Nanobody variants against a Thermus LexA repressor DNA-binding domain-containing protein

The target, a LexA repressor DNA-binding domain-containing protein from Thermus (possibly one domain of it): MTLSFLASLTAKRQETLKAFLVFLAREGRFPTGQELARTMGINPDSVWYRLRALSREGLVSRKGGVYTLTEKGLATVQALGSSVWKDDEEVQKALRLLGYGGAAEDKR

The starting nanobody, numbered sequentially along the chain, as is the target: QVQLVESGGALVQPGGSLRLSCAASGFASLTISMRWYRQAPGKEREWVAGIIIFLGKTSYEDSVEGRFTISRDDARNTVYLQMNSLKPEDTAVYYCTKLALTEGGTRLERYWGQGTQVTVSS

The predicted pose of the binder on its target:
């Protein structure tokens, strides 16, 4: 994942990707559109445009009534977590829950 | 689903080396991370080493850093723990664990192996 690609992501796309990461780490599954909207504190119509943009970038896919991060999407949130979001405590907690880092508890 | 099998545990002398393997089999899954844990008799299980697959980023518990190396062979669907400069304190059952997406990529699952015994003694 290149720094050029990460730098090209808009604030709205980054915010939406962060919500996916946090939800996945907290719930152990991917969200519905409504759950994502609730996580972000925005109305469902707004989240639809966010999801559409991420899908066009190949970062998100719809499966079984939920929206998932693709392999590219998962790599992207992990790269952002190690760079742009390195000081974001909510993101760092989510990454530890997903098995990153040495001192983190082995949690779901 | 994924089944994890550790191997390579043995009796070795202090200062020796050993390579543990963790082979995964079953349905293809998207691996998020792999970790090695160890548990000595009468003690709590402790984290040893980990790798996040997409970043290739590794991390180690302080007492093993510089001596142990985690690596992977994607073609064999296998993760390794190379253990050098072994000490009696490293004696334990070593477990590998995998955090992966299953159910068509919608849910996280954690898998554990059954463990392999490492004994470091004169």
């Amino acid at each position: 994942m290149t720094l050029s690609f990460l730098a090209s992501l808009t604030a709205k796309r980054q915010e939406t990707l962060k919500a996916f990461l946090v939800f996945l780490a907290r719930e152990g599954r991917f969200p519905t559109g409504q759950e994502l909207a609730r996580t972000m504190g925005i109305n469902p119509d707004s989240v639809w445009y966010r999801l559409r943009a991420l899908s066009r970038e190949g970062l998100v896919s719809r499966k079984g009534g939920v929206y998932t991060l693709t392999e590219k999407g998962l790599a992207t949130v992990q790269a952002l977590g190690s760079s742009v979001w390195k000081d974001d405590e909510e993101v760092q907690k989510a990454l530890r829950l997903l098995g990153y880092g040495g001192a983190a508890e082995d949690k779901r | 689903q994924v089944q994890l099998v550790e191997s390579g545990g043995a009796l070795v002398q202090p200062g020796g080396s050993l390579r543990l393997s963790c082979a995964a089999s079953g349905f293809a899954s998207l691996t998020i991370s792999m970790r090695w844990y160890r548990q000595a008799p009468g003690k709590e299980r402790e984290w040893v080493a980990g790798i996040i697959i997409f970043l290739g980023k590794t991390s180690y518990e302080d007492s093993v850093e510089g001596r142990f190396t985690i690596s992977r062979d994607d073609a064999r669907n296998t993760v390794y723990l190379q253990m050098n400069s072994l000490k009696p304190e490293d004696t334990a059952v070593y477990y590998c664990t995998k955090l992966a997406l299953t159910e068509g990529g919608t849910r996280l699952e954690r898998y554990w192996g059954q463990g392999t015994q490492v004994t470091v003694s004169s």

All structures and effects here are computed: a predicted interface score, not an experiment, decides each outcome.

1. What happens when the binder takes I52A/G105Q, in CDR2 and CDR3? The candidate scores about level with the starting design, which stays in place. The shorter A52 still touches target Y100 but no longer reaches target Q78, and Q105 finds no lasting partner. Elsewhere, binder Y37 loses a contact while binder L30, I32 and R107 gain some, so gains may offset losses.

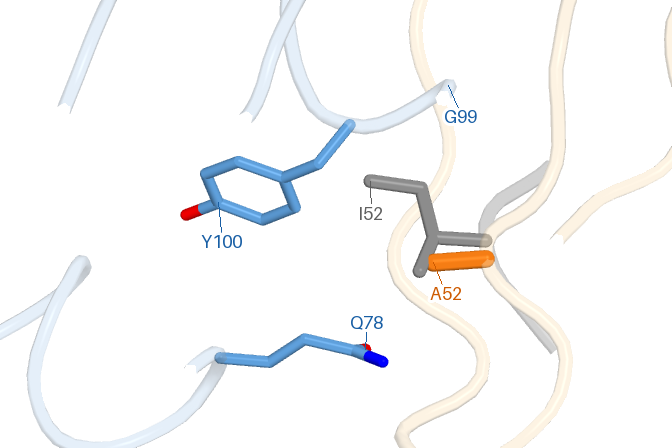
I52A beside target Q78, G99 and Y100, with the old side chain gray, the new one orange and target residues blue. Each close-up shows one of several predicted models, with close polar atoms joined by dashes; the text goes by what most predictions agree on, which may be fewer bonds.

2. How does S33I/I52K, in CDR1 and CDR2, compare with the start? It is predicted to bind far more weakly and is dropped. Binder S33 normally hydrogen-bonds to the backbone of target L98, and binder I52 rests against target Q78 and Y100. The candidate has no reliable modelled position, but isoleucine cannot supply serine's hydroxyl, and lysine may bring an unpaired charge into a packed site.

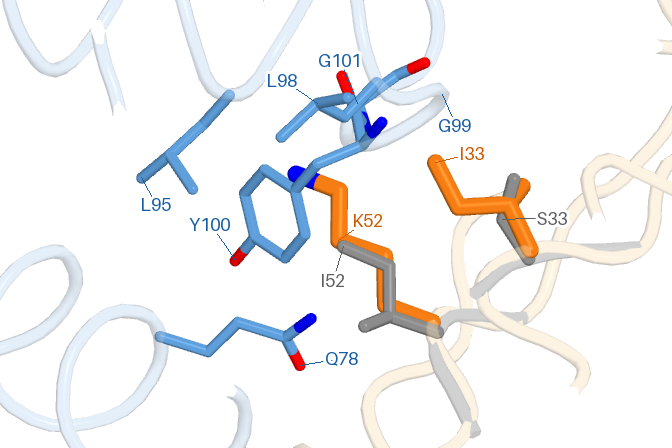
S33I/I52K laid onto the earlier design's pose, near target Q78, L98, G99 and Y100.

3. What is the effect of G104D/T106I in CDR3? The pair comes out ahead in the prediction and becomes the best design so far. Binder I106 keeps threonine's backbone hydrogen bond with target F30 and its contact with target V66, and now also lies against target K63. Binder D104 loses glycine's backbone bond to that lysine and only grazes it. Better nonpolar packing therefore seems likelier than charge pairing, though neither mutation is tested alone.

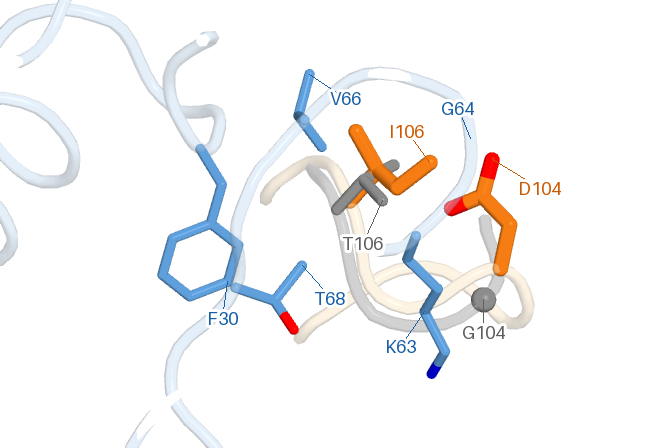
G104D/T106I with target F30, K63 and V66.

4. Does I106F/L108S, also in CDR3, help or hurt? It is expected to hurt greatly and is not kept. In the best design so far, binder I106 fits against target K63 and V66, while binder L108 meets target L24 and G28 and shares a backbone hydrogen bond with the latter. The new complex is too uncertain to read. Phenylalanine may be too bulky, or serine too small and polar to replace leucine.

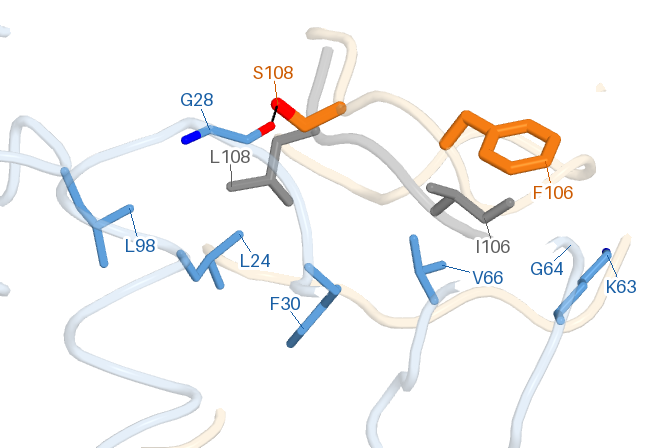
I106F/L108S with target L24, G28, F30 and V66.

5. Where does F54W/L108K/R110E, spanning CDR2 and CDR3, rank? By the score it is far inferior, so the best design so far stands. Before the change, binder F54 touches target L74 and Q78, and binder R110 touches target R108. Glutamate might seem a good partner for that target arginine, but no dependable arrangement emerges. The larger ring at 54, or a lysine beside nonpolar target L24, could outweigh any attraction.

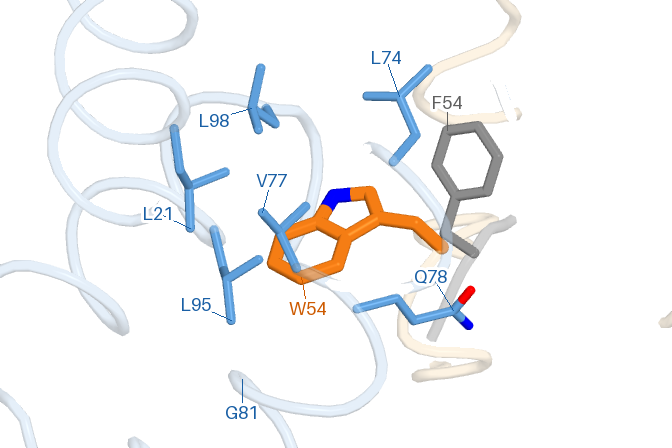
F54W laid onto the earlier design's pose, near target L74, V77 and Q78.

6. How does I32M/L108N, in CDR1 and CDR3, fare? This candidate falls far behind in the prediction and is set aside. Binder I32 and L108 had rested on target L98 and L24 respectively, and their replacements cannot be placed with confidence. Methionine remains hydrophobic whereas asparagine is polar, which makes position 108 a natural suspect without clearing position 32.

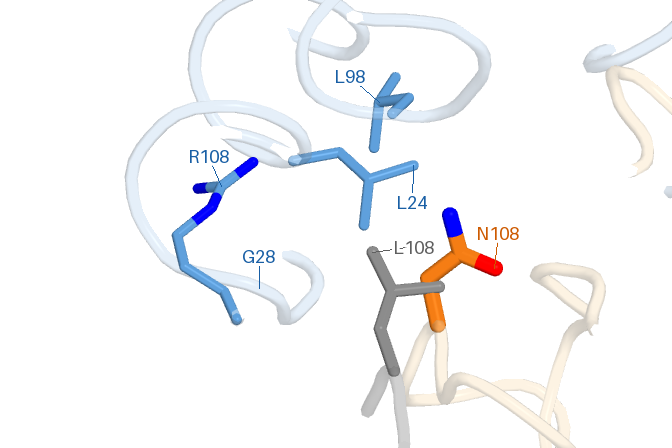
L108N with target L24, G28 and L98.

7. What follows from I52F/L55Y/R107F, in CDR2 and CDR3? The candidate is predicted to bind more tightly, and all three mutations carry forward. Where binder I52 reached target L95 and Y100, F52 also covers Q78, L98 and G99. Binder Y55 trades target L95 for A79 and adds a backbone hydrogen bond to target Q78. Binder F107 stays against target R29 without arginine's like charge. Broader packing and less repulsion may both contribute, despite contacts lost by binder L30 and F54.

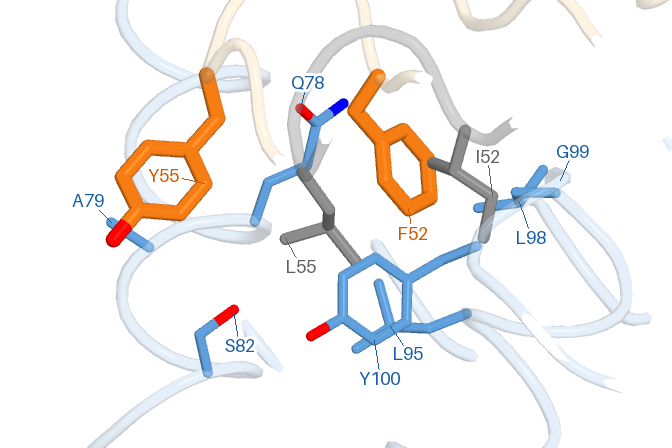
I52F/L55Y with target Q78, A79, L95 and Y100.

8. Which way does F54I/S59I in CDR2 move the result? It proves superior by the score and is now the best design so far. Binder I54 touches the same target helix residues as phenylalanine did, E71, L74 and A75, so a ring appears unnecessary. Binder I59 exchanges serine's hydrogen bond to the target G101 backbone for packing against target Y100, which binder R35 now touches too. Enclosing that tyrosine may explain the gain, although the mutations are not separated.

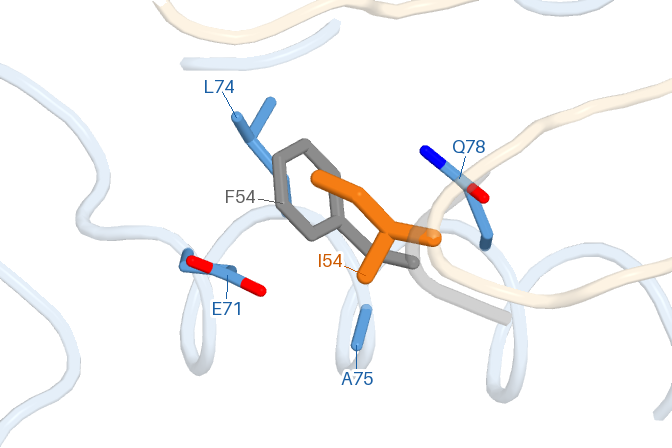
F54I with target E71, L74, A75 and Q78.

9. What does F52E/Y55I in CDR2 do? Much weaker binding is predicted, and both mutations are discarded. Binder E52 hydrogen-bonds to target Q78 but gives up the ring's contacts with target L95, L98 and G99. Binder I55 reaches target A75 while losing A79, S82 and the backbone bond to Q78. Binder R35 also loses hydrogen bonds to the target backbone. The aromatic pair probably fills this surface more completely.

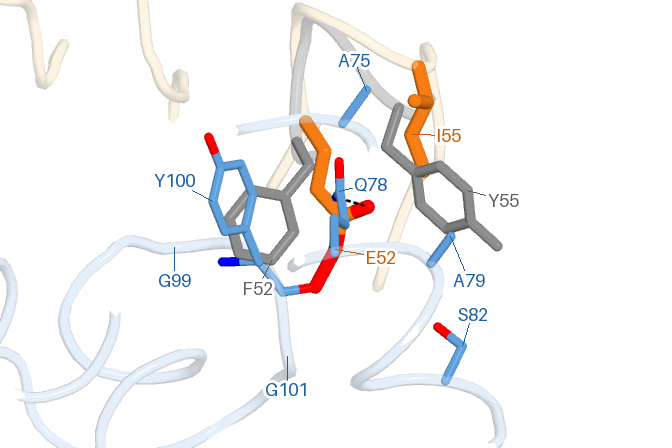
F52E/Y55I with target Q78, A79, S82 and Y100.

10. Is I32V/I51Y, in CDR1 and CDR2, a gain or a loss? The prediction puts it far behind, and it is not adopted. Binder I32 sat against target L74, whereas the shorter valine only brushes target Q78 and L98. Binder position 51 hardly engages the target with either side chain. Binder R35 loses its hold on target L97, Y100 and G101, suggesting that some of the cost is indirect.

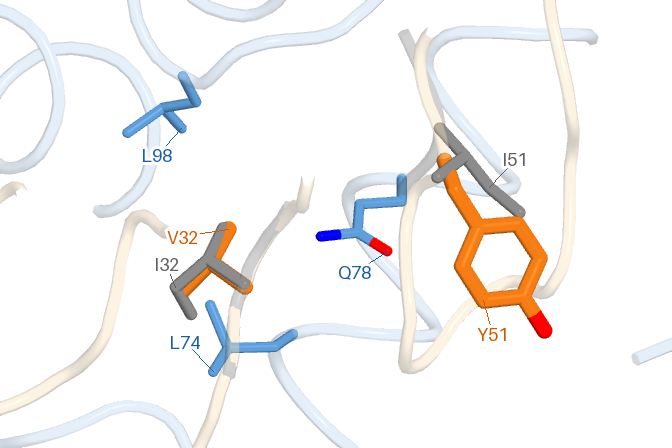
I32V/I51Y with target L74, Q78 and L98.

11. How does L30R/I54R/I106W, with a mutation in each CDR, perform? It is far inferior by the score and goes no further. Binder L30 and I54 both touched target E71, so arginines might be expected to form salt bridges, but the prediction settles on no trustworthy complex. Charge may suit I54's other partners, target L74 and A75, poorly, and tryptophan may crowd the place where binder I106 met target V66.

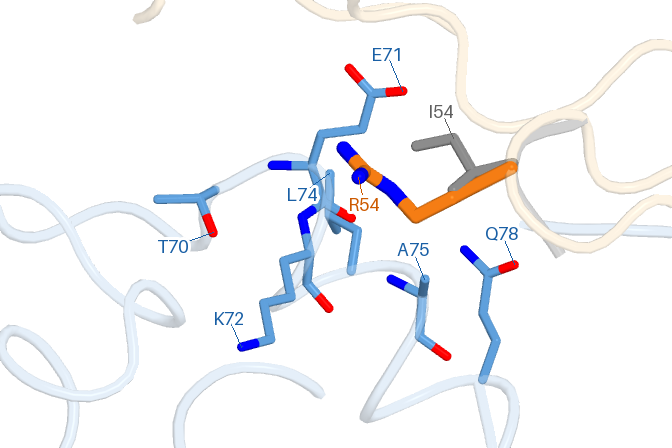
I54R laid onto the earlier design's pose, near target E71, L74 and A75.

12. What comes of L99F/L108T in CDR3? The pair is expected to hurt badly, so both leucines stay. Binder L99 lies against target L98, and binder L108 against target L24 and G28. With the new contacts unresolved, the explanation is tentative: phenylalanine could overfill the first site, while the shorter, more polar threonine could underfill the second.

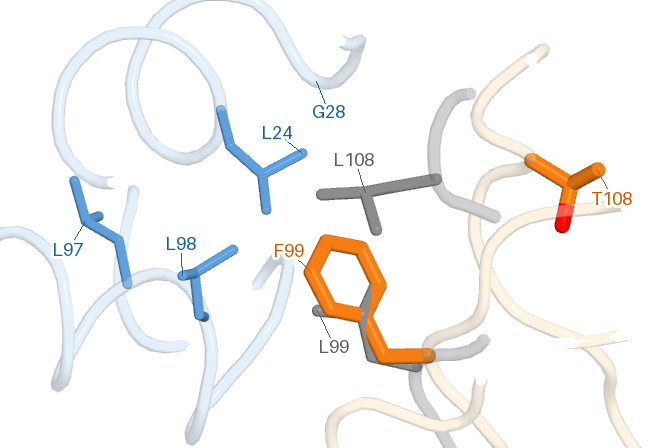
L99F/L108T with target L24, G28, L97 and L98.

13. Does I32L/F52L, in CDR1 and CDR2, change the ranking? Yes, the candidate is predicted to bind much more weakly and is rejected. Binder L32 only skims target L74 and its surroundings, where isoleucine made steady contact. Binder L52 keeps target Q78 and Y100 but loses L95, L98 and G99, and binder R35 and W47 lose hydrogen bonds to the target backbone. Both replacements are hydrophobic, so shape appears to matter as well.

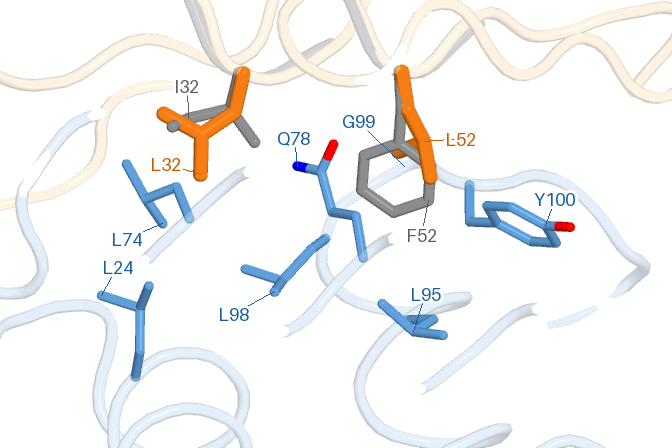
I32L/F52L with target L74, Q78, L95, L98 and Y100.

14. Where does G50F/I54L/D104S, in CDR2 and CDR3, land? It comes out behind in the prediction, leaving the best design so far unchanged. Binder F50 packs against target G99 and Y100, where glycine offered little. Binder L54 and S104 gain backbone hydrogen bonds to target Q78 and K63 respectively. However, L54 leaves target E71, binder S33 leaves target G99, and binder R35 loses its bonds to target R96 and L97. The added ring may displace useful neighbors.

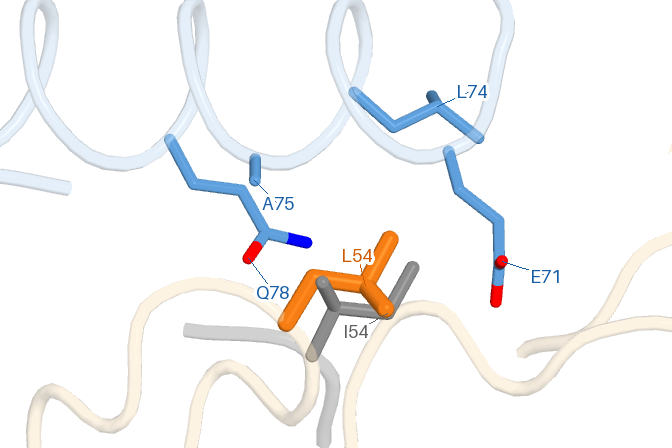
I54L with target E71, L74, A75 and Q78.

15. What is the result of I106W/R110M in CDR3? Predicted binding is far weaker, and neither mutation is retained. Binder I106 had touched target V66 and paired its backbone with target F30, while binder R110 only grazed target L97. The candidate's placement is unreliable, as with every aromatic residue tried at 106. That points to crowding, though other mutations are always present.

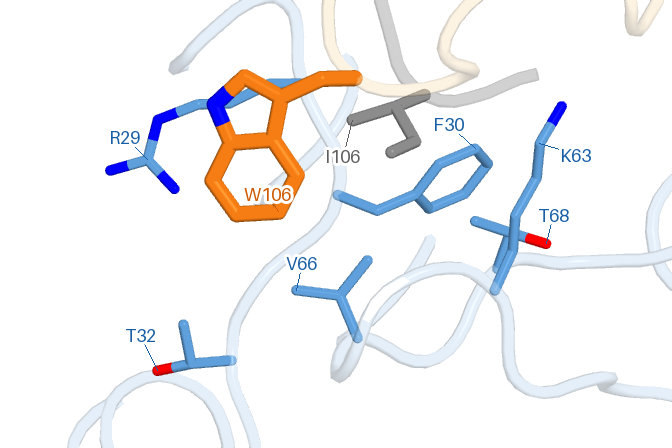
I106W with target F30, K63, V66 and T68.

16. How does the binder respond to S33L/L108Y, in CDR1 and CDR3? The score marks this candidate as greatly inferior, and it is passed over. No clear binding geometry emerges. Leucine cannot reproduce the side-chain hydrogen bond from binder S33 to the target L98 backbone, and tyrosine may be too large for the space binder L108 occupied beside target L24 and G28.

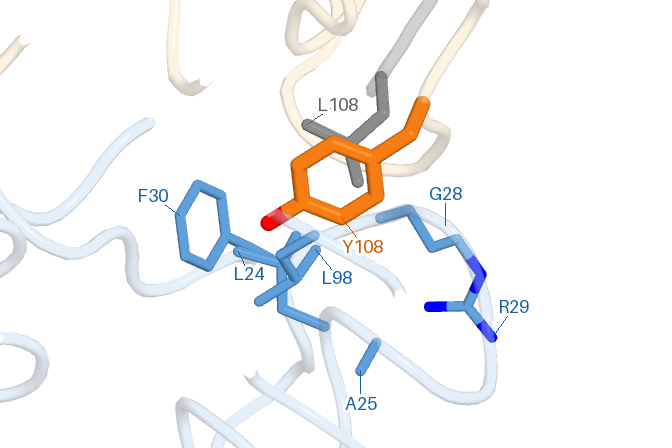
L108Y laid onto the earlier design's pose, near target L24, G28 and F30.

17. What about S33T/Y55F/G105E, spread across the three CDRs? It trails by a wide margin in the prediction and is not carried forward. Binder T33 preserves the bond to target L98, and binder E105 forms a salt bridge with target K63, which glycine scarcely reached. But binder F55 loses target A79, S82 and the backbone bond to Q78, while binder R35 and W47 lose bonds to target L97 and Y100 respectively. These losses apparently outweigh the new charge pair.

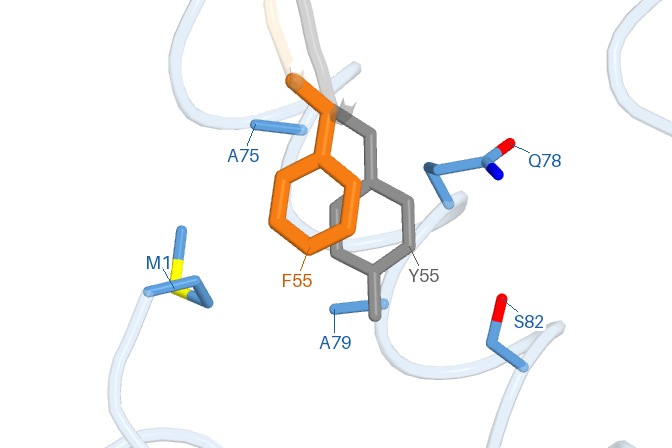
Y55F with target Q78, A79 and S82.

The best design overall is candidate 8, which carries I52F/F54I/L55Y/S59I/G104D/T106I/R107F. It is predicted to bind far more tightly than the start, with a confidently modelled interface.

Its sequence: QVQLVESGGALVQPGGSLRLSCAASGFASLTISMRWYRQAPGKEREWVAGIFIIYGKTIYEDSVEGRFTISRDDARNTVYLQMNSLKPEDTAVYYCTKLALTEDGIFLERYWGQGTQVTVSS

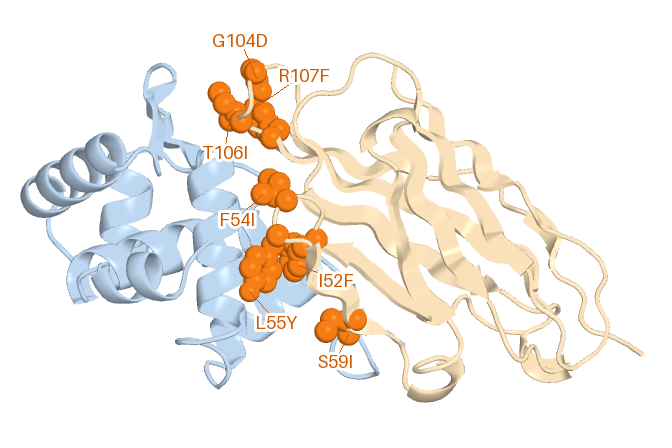
The whole final complex, with the target pale blue, the binder pale orange and side chains that differ from the start as orange spheres.

The predictions favor well-fitted hydrophobic and aromatic side chains in CDR2. Binder F52 spans target Q78, L95 and L98 through Y100, while binder I54 and Y55 follow the target helix from E71 to S82, joined by L30 and I32 from CDR1. Binder W47, K57 and I59 surround target Y100, and binder L99 meets target L98. The target backbone there appears to want hydrogen-bond donors, notably the binder's small S33 and long R35. In CDR3, the favored arrangement has medium-sized aliphatic residues at 106 and 108, backbone-bonded to target F30 and G28, with uncharged F107 against target R29.

Because the mutations come in groups, the cautions for individual binder positions are inferences. The predictions argue against replacing L108 or I32, enlarging S33, putting a ring at 106, placing charge at 52 or 54, or disturbing the bonds from R35 to the target backbone, even in exchange for a new contact elsewhere.